# Designing a nanobody against a BrnT family toxin

The target is a BrnT family toxin from Rhodobacterales.

Target sequence: MRFSWDEAKREAVLAKHGIDFVDILPMFAGRLLVIPSHRDEPRWLAIGMVDGLEYAVVFTRRGDELRLISARRAKRNERRHYHAHEP

Starting nanobody, numbered sequentially: QVQLVESGGGLVQAGDSLRLACAASGITFSRAIMGWFRQAPGKEREYIARISKGGDNTYYADSVKGRYTISRDNAKNTAYLQMNSLKPEDTANYYCAAADISKRGGTTVLTFYWGQGTQVTVSS

Predicted structure:
């Protein structure tokens, strides 16, 4: 599975949210809750877990590559929805 | 061709130890982030351990913290998972994973690879 991002955006997200894209990518190997994120572009929001914490990641698909746009901690309602589908 | 080959799995009793190995080829191992996942029958895949390319930063899932130790030997292109105090709930197929990172101008590309897995069965 292949991911990409703008390095300047990675730095900006790290400075703003304290989240490095590199460190949260393992969430994509686990269970995800995926919902549409934006009307004007084919953007998706993935909710998943890394290190016992829930994250929300905005991405777009480019062929077999997931382009990461932004990342933050999941909001309370997003965490609730994510865990409501737990096996 | 990238290959990750796990070994060291088997049948053990509760309280025993095992050491898994993951031999890597076809990547620049010293620059890869190495990790382990496991999947028990009927359950989702669980991300359990990660080690940085230099070996100085590690992560462990709460379910294994204090019992499992990830390590790497960059001279042998091999990552290890030492599993102590095994419990029946640790029964799973264990997968090695590698994250290969490259940069092209302002874009960073990360590729995950994973192996075929090695079975660990812990009897009570």
């Amino acid at each position: 599975m292949r991911f990409s991002w703008d390095e300047a955006k990675r730095e900006a997200v790290l400075a703003k949210h304290g989240i490095d894209f590199v460190d949260i990518l393992p969430m994509f190997a686990g269970r995800l809750l995926v919902i549409p994120s934006h009307r004007d572009e084919p953007r998706w929001l993935a909710i998943g877990m890394v290190d016992g914490l829930e994250y929300a990641v905005v991405f777009t698909r480019r062929g077999d590559e997931l382009r990461l746009i932004s990342a933050r901690r999941a909001k309370r309602n997003e965490r609730r929805h994510y865990h409501a589908h737990e096996p | 061709q990238v290959q990750l080959v796990e070994s060291g799995g088997g049948l053990v009793q509760a309280g025993d130890s095992l050491r898994l190995a993951c031999a890597a080829s076809g990547i620049t191992f010293s620059r890869a982030i190495m990790g382990w996942f496991r999947q028990a029958p009927g359950k989702e895949r669980e991300y359990i351990a990660r080690i940085s390319k230099g070996g100085d930063n590690t992560y462990y899932a709460d379910s294994v913290k204090g019992r499992y130790t990830i390590s790497r030997d960059n001279a042998k292109n091999t990552a290890y998972l030492q599993m102590n105090s095994l419990k029946p709930e640790d029964t799973a197929n264990y997968y090695c994973a590698a994250a290969d990172i490259s940069k092209r101008g302002g874009t960073t590309v990360l590729t995950f690879y994973w192996g075929q897995g090695t079975q660990v069965t812990v009897s009570s």

All structures and all gains or losses in binding described here were computed, and none was checked by experiment.

## CDR3 and the target's first strand

The first candidate changed phenylalanine 112 to isoleucine in CDR3, and predicted affinity was essentially unchanged. Both residues made a backbone hydrogen bond to target Met1 and lay against target Phe3. Isoleucine lost target Leu25, while binder Leu110 gained target Val22. The starting design remained the incumbent, the best design so far.

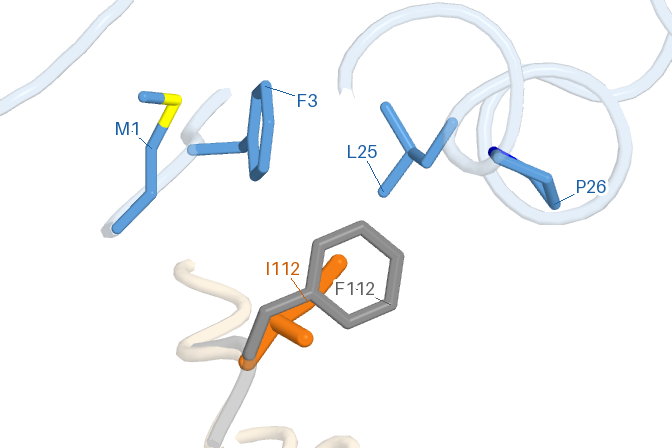
Phenylalanine 112 to isoleucine near target Met1, Phe3, Leu25 and Pro26, with the old side chain gray, the new one orange and the target blue. Throughout, dashed lines are the polar contacts of just the one model drawn; the text counts only contacts that most of the models share.

Changing serine 102 to arginine and leucine 110 to valine increased predicted affinity. Neither residue at 102 touched the target consistently. Val110 kept leucine's backbone bond to target Phe3 and its packing against target Trp5 and Leu25. Valine favors extended strands, which may have helped, but the contacts did not explain the gain. This candidate became the incumbent.

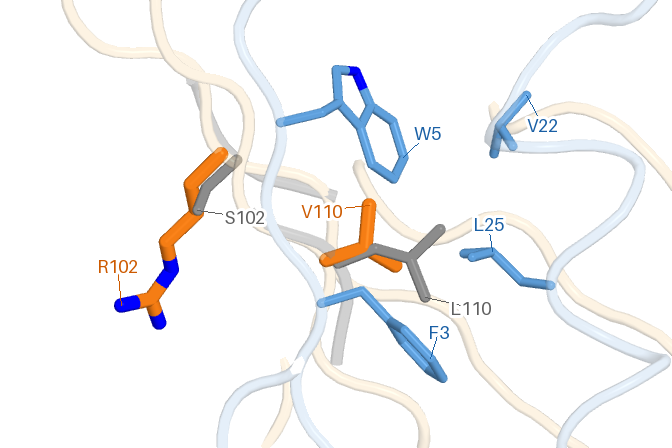
Leucine 110 to valine and serine 102 to arginine, with target Phe3, Trp5, Val22 and Leu25.

With threonine 108 changed to proline, predicted affinity fell sharply, and no reliable complex emerged. Thr108 had rested against target Trp5, bonded to its backbone and hydrogen-bonded to target Glu7. Proline lacks an amide hydrogen and restricts the backbone, so it probably disrupted the pairing between strands.

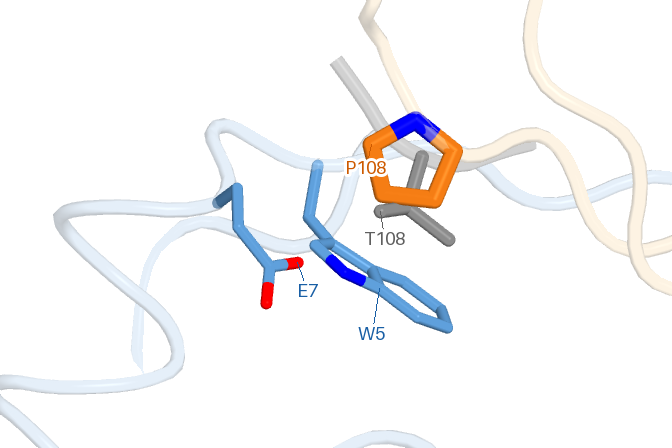
Threonine 108 to proline beside target Trp5 and Glu7.

The substitution of threonine 111 to glutamate was predicted to be harmless, though no improvement. Threonine had only grazed target Met1 and Arg2, whereas glutamate formed a salt bridge with Arg2. Framework contacts with target Ala29 and Arg31 were rearranged, perhaps offsetting it. The incumbent kept threonine.

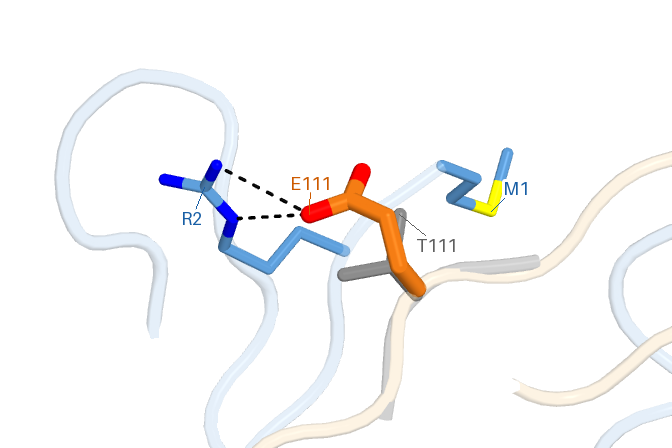
Threonine 111 to glutamate near target Met1 and Arg2.

Changing valine 110 to tyrosine made the modelled interaction much weaker and left the binding position uncertain. Valine had fitted against target Trp5 and Leu25, where a large ring with a polar tip probably lacked room.

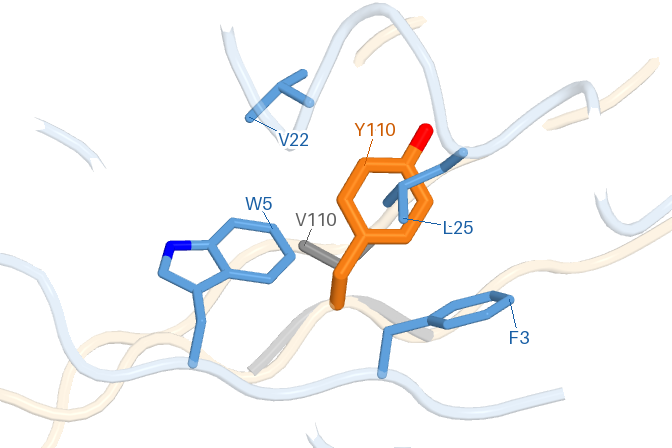
Valine 110 to tyrosine, with target Phe3, Trp5, Val22 and Leu25.

A candidate combining valine 109 to threonine with threonine 111 to aspartate outperformed the incumbent in silico and replaced it. Thr109 lay against target Arg2 as valine had, and Asp111 turned a glancing contact into a salt bridge with that arginine. Binder Arg102 now sat near the same positive charge. The bridge was a plausible source of the gain, although neither substitution was tried alone.

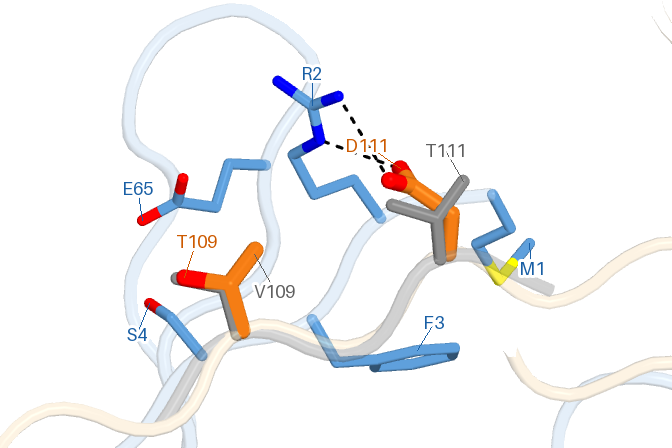
Valine 109 to threonine and threonine 111 to aspartate, with target Met1, Arg2, Phe3 and Ser4.

## CDR3 from target Arg2 to Arg10

Predicted affinity decreased on changing arginine 102 to leucine and glycine 106 to aspartate. Leu102 removed the like-charge pairing with target Arg2 but found no lasting contact. Asp106 retained glycine's backbone bond to target Glu7. Lost flexibility or an added acid near target Asp6 and Glu7 might have been the cost, but the pair could not be separated.

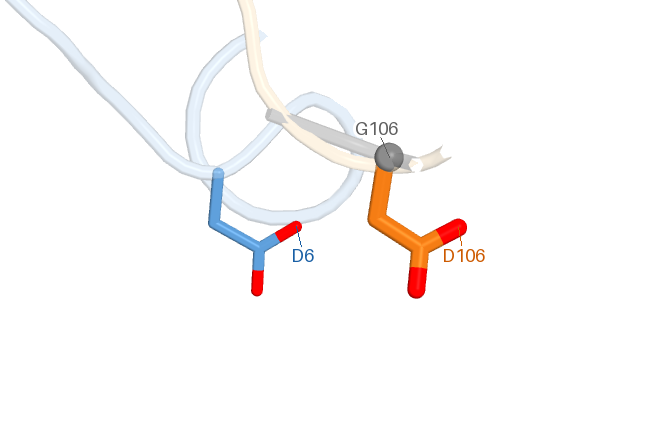
Glycine 106 to aspartate near target Asp6.

Changing threonine 108 to glutamate and aspartate 111 to glycine weakened the modelled interaction. Glu108 added a hydrogen bond to target Trp5 and a salt bridge to target Arg10, but replaced threonine's bond to target Glu7 with a like-charge approach. Gly111 gave up the bridge to target Arg2. Either loss could have outweighed the new contacts.

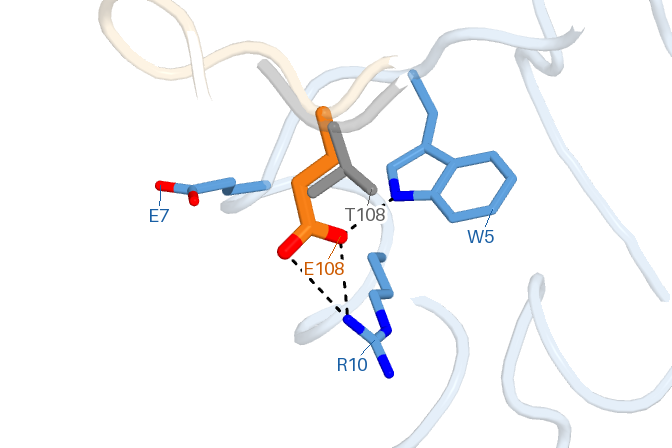
Threonine 108 to glutamate among target Trp5, Glu7 and Arg10.

The pairing of threonine 108 to glutamine with phenylalanine 112 to tyrosine underperformed in silico. Gln108 hydrogen-bonded to target Trp5 and Arg10, but lost threonine's bond to target Glu7. Tyr112 stayed against target Phe3 and exchanged target Pro26 for Leu25. Extra hydrogen bonds thus did not guarantee a better prediction.

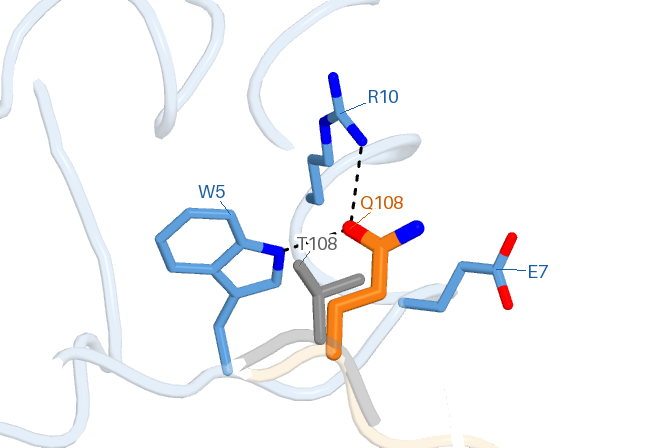
Threonine 108 to glutamine among target Trp5, Glu7 and Arg10.

## The hydrophobic patch around target Phe3 and Leu25

Predicted affinity was much lower after changing threonine 109 to serine and valine 110 to isoleucine. Ser109 lost the packing against target Arg2 and only brushed target Phe3 and Ser4, while Ile110 reproduced valine's contacts. Suspicion therefore fell on serine, which lacks threonine's methyl group and strand-favoring branch.

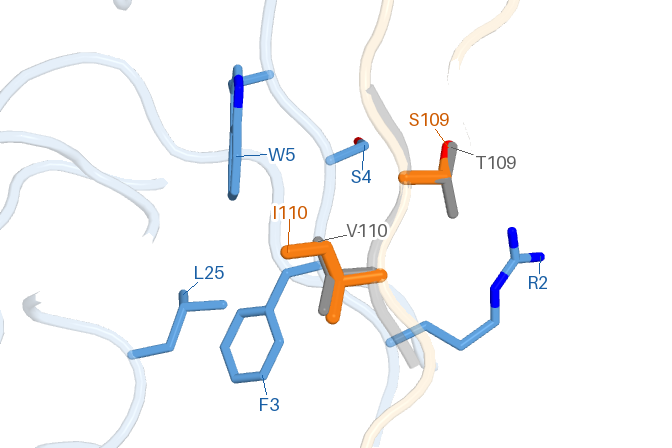
Threonine 109 to serine and valine 110 to isoleucine, with target Arg2, Phe3, Ser4, Trp5 and Leu25.

Changing aspartate 111 to glutamate and phenylalanine 112 to aspartate was predicted to be harmful. Glu111 preserved the bridge to target Arg2. Asp112 kept the backbone bond to target Met1 but abandoned target Phe3 and Pro26. A charge on this nonpolar surface was the likelier liability.

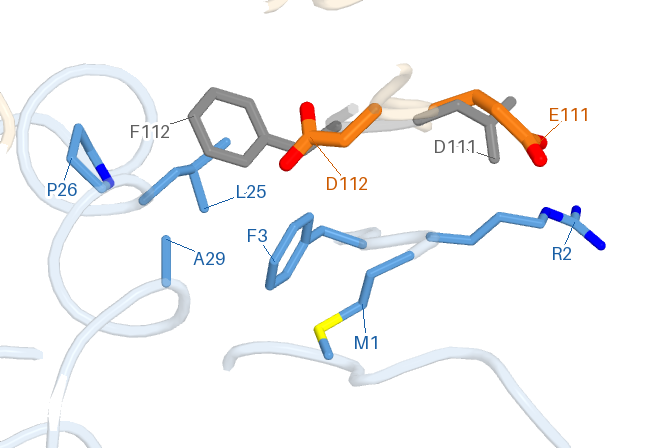
Aspartate 111 to glutamate and phenylalanine 112 to aspartate, with target Met1, Arg2, Phe3 and Pro26.

Changing valine 110 to isoleucine and phenylalanine 112 to threonine left predicted affinity about level, and the incumbent stood. Ile110 again matched valine's contacts. Thr112 lost target Pro26, but still touched target Phe3 and added a hydrogen bond to the backbone of target Met1. Isoleucine could evidently be tolerated, strengthening the earlier suspicion of Ser109.

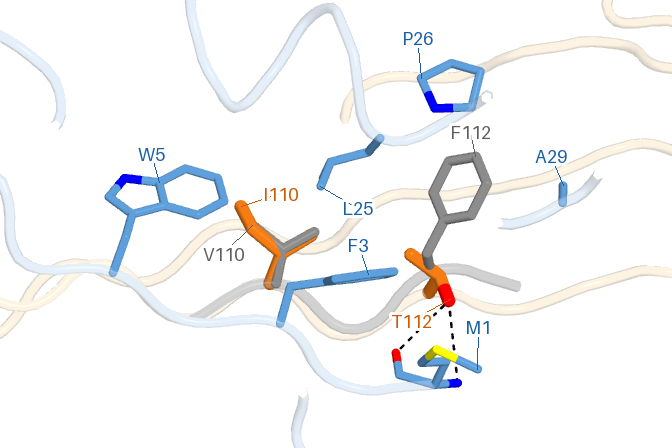
Valine 110 to isoleucine and phenylalanine 112 to threonine, with target Met1, Phe3, Trp5, Leu25 and Pro26.

The substitution of alanine 99 to leucine, early in CDR3, raised predicted affinity greatly. Alanine had made no consistent contact, whereas leucine reached target Leu25, probably burying more nonpolar surface. Binder Phe112 also gained target Ala29, and binder Arg50 moved its salt bridge from target Asp23 to Asp51. This candidate became the incumbent.

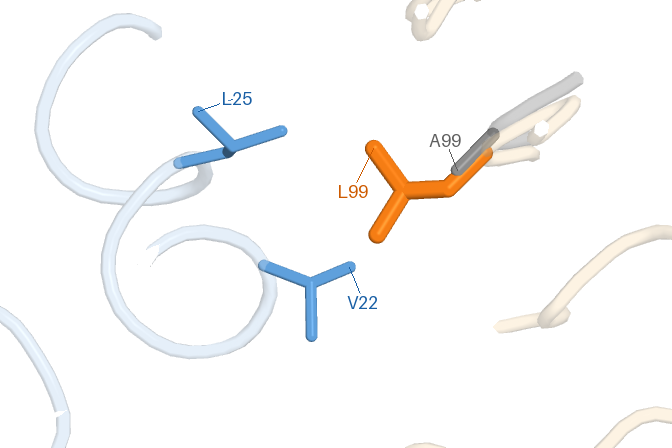
Alanine 99 to leucine near target Val22 and Leu25.

## Contacts with target Arg2 and Asp51

Changing aspartate 111 to tryptophan greatly weakened the modelled interaction. The ring lay against target Arg2 but could not replace the salt bridge, suggesting that bulk was a poor substitute for complementary charge here.

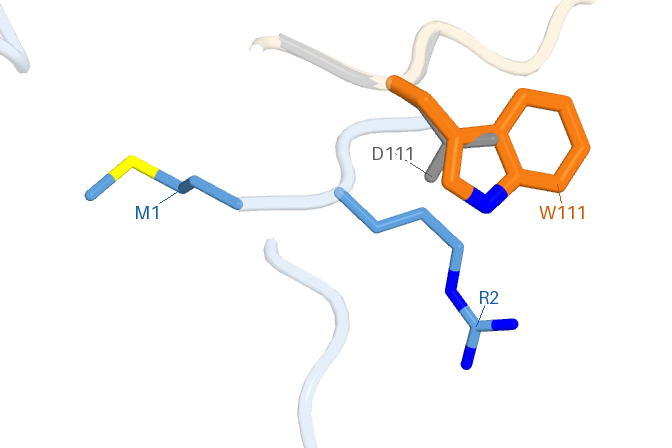
Aspartate 111 to tryptophan near target Met1 and Arg2.

In CDR2, changing tyrosine 59 to proline lowered predicted affinity. Tyrosine had both leaned against and hydrogen-bonded to target Asp51. Proline maintained neither contact and may also have strained the binder's backbone.

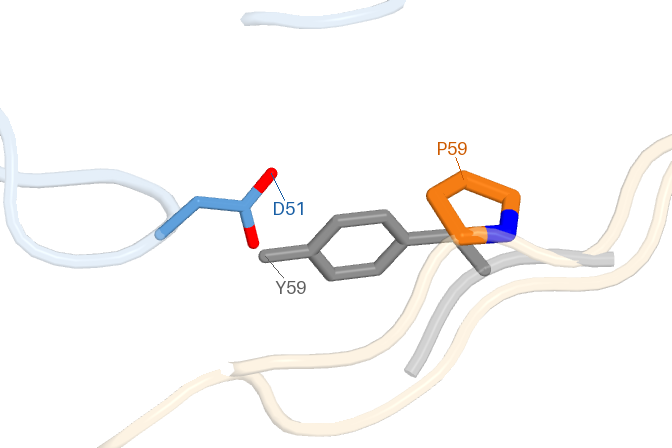
Tyrosine 59 to proline near target Asp51.

## Side chains along CDR3

The candidate with threonine 108 to serine and phenylalanine 112 to valine underperformed by a wide margin in silico. Ser108 preserved the bonds to target Trp5 and Glu7. Val112 still touched target Phe3 but lost Pro26 and Ala29, and binder Leu99 parted from target Leu25. The hydrophobic cluster apparently loosened, though isoleucine and threonine had been tolerated at 112 earlier, so serine may have shared responsibility.

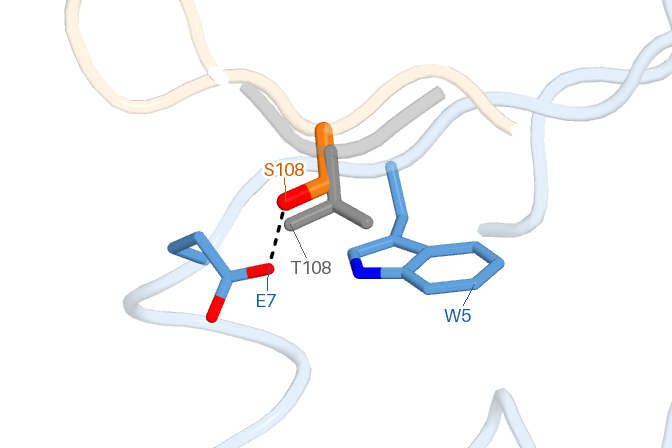
Threonine 108 to serine beside target Trp5 and Glu7.

Predicted affinity dropped steeply on changing lysine 103 to arginine and valine 110 to leucine. Like lysine, Arg103 bridged to target Glu7 and lay near target Arg10. Leu110 kept valine's contacts, but binder Leu99 lost target Leu25, and binder Glu44 lost its packing against target Arg31. The two leucines may have competed for space, although an effect of arginine was not excluded.

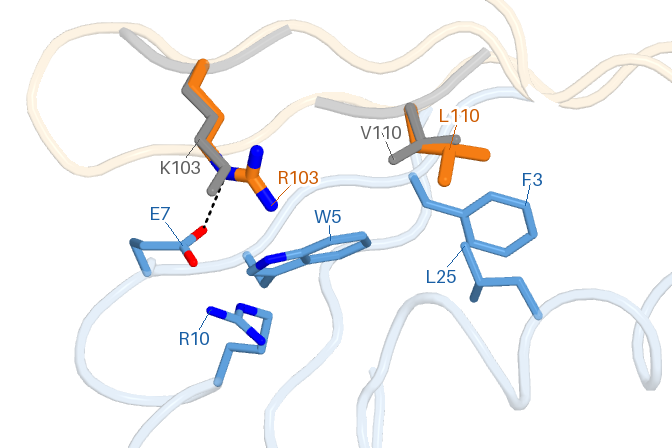
Lysine 103 to arginine and valine 110 to leucine, with target Phe3, Trp5, Glu7, Arg10 and Leu25.

Changing arginine 102 to glutamine made little difference to predicted affinity. It removed the positive charge near target Arg2 and formed no stable contact, implying that this arginine contributed little on balance. The incumbent was retained.

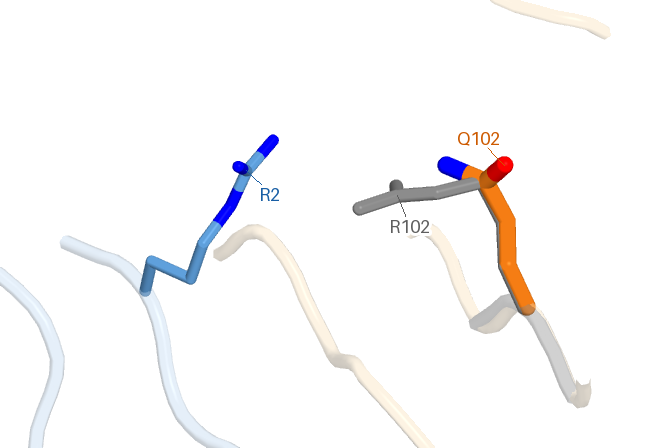
Arginine 102 to glutamine near target Arg2.

## What the target wants from a binder

The best design carried Leu99, Arg102, Thr109, Val110 and Asp111. Its modelled interface was confident, and its predicted affinity was far higher than that of the starting nanobody.

Final sequence: QVQLVESGGGLVQAGDSLRLACAASGITFSRAIMGWFRQAPGKEREYIARISKGGDNTYYADSVKGRYTISRDNAKNTAYLQMNSLKPEDTANYYCAALDIRKRGGTTTVDFYWGQGTQVTVSS

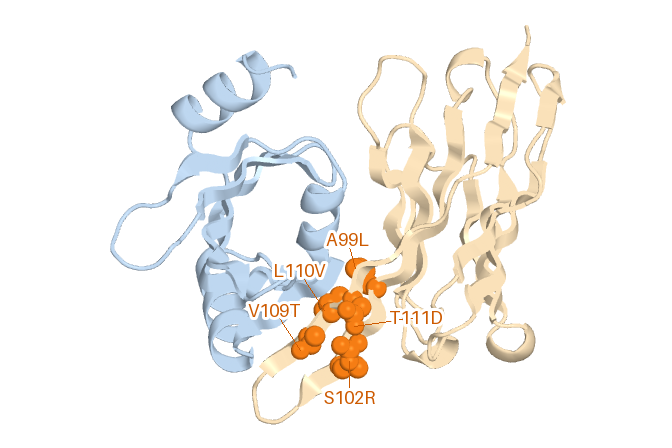
The final complex, with the target pale blue, the binder pale orange and the side chains that differ from the start as orange spheres.

The predictions favored a CDR3 paired along the target's first strand, with backbone bonds from binder positions 106, 108, 110 and 112 to target Glu7, Trp5, Phe3 and Met1. Threonine was preferred at 108, where every candidate that replaced it fared worse, and no gain came from replacing Gly106.

On the nonpolar face, they favored leucine at binder position 99 against target Leu25, and a compact, branched residue such as valine at 110. Position 112 accepted phenylalanine, and in earlier backgrounds isoleucine or threonine. On the polar side, they favored Thr109 with Asp111 at target Arg2, and Tyr59 at target Asp51. Binder position 102 needed no charge.

The predictions argued against proline at binder positions 59 and 108, tyrosine at 110 and tryptophan at 111. Less certainly, because these came in pairs, they disfavored serine at 109, aspartate at 112 and leucine at 110 alongside Leu99.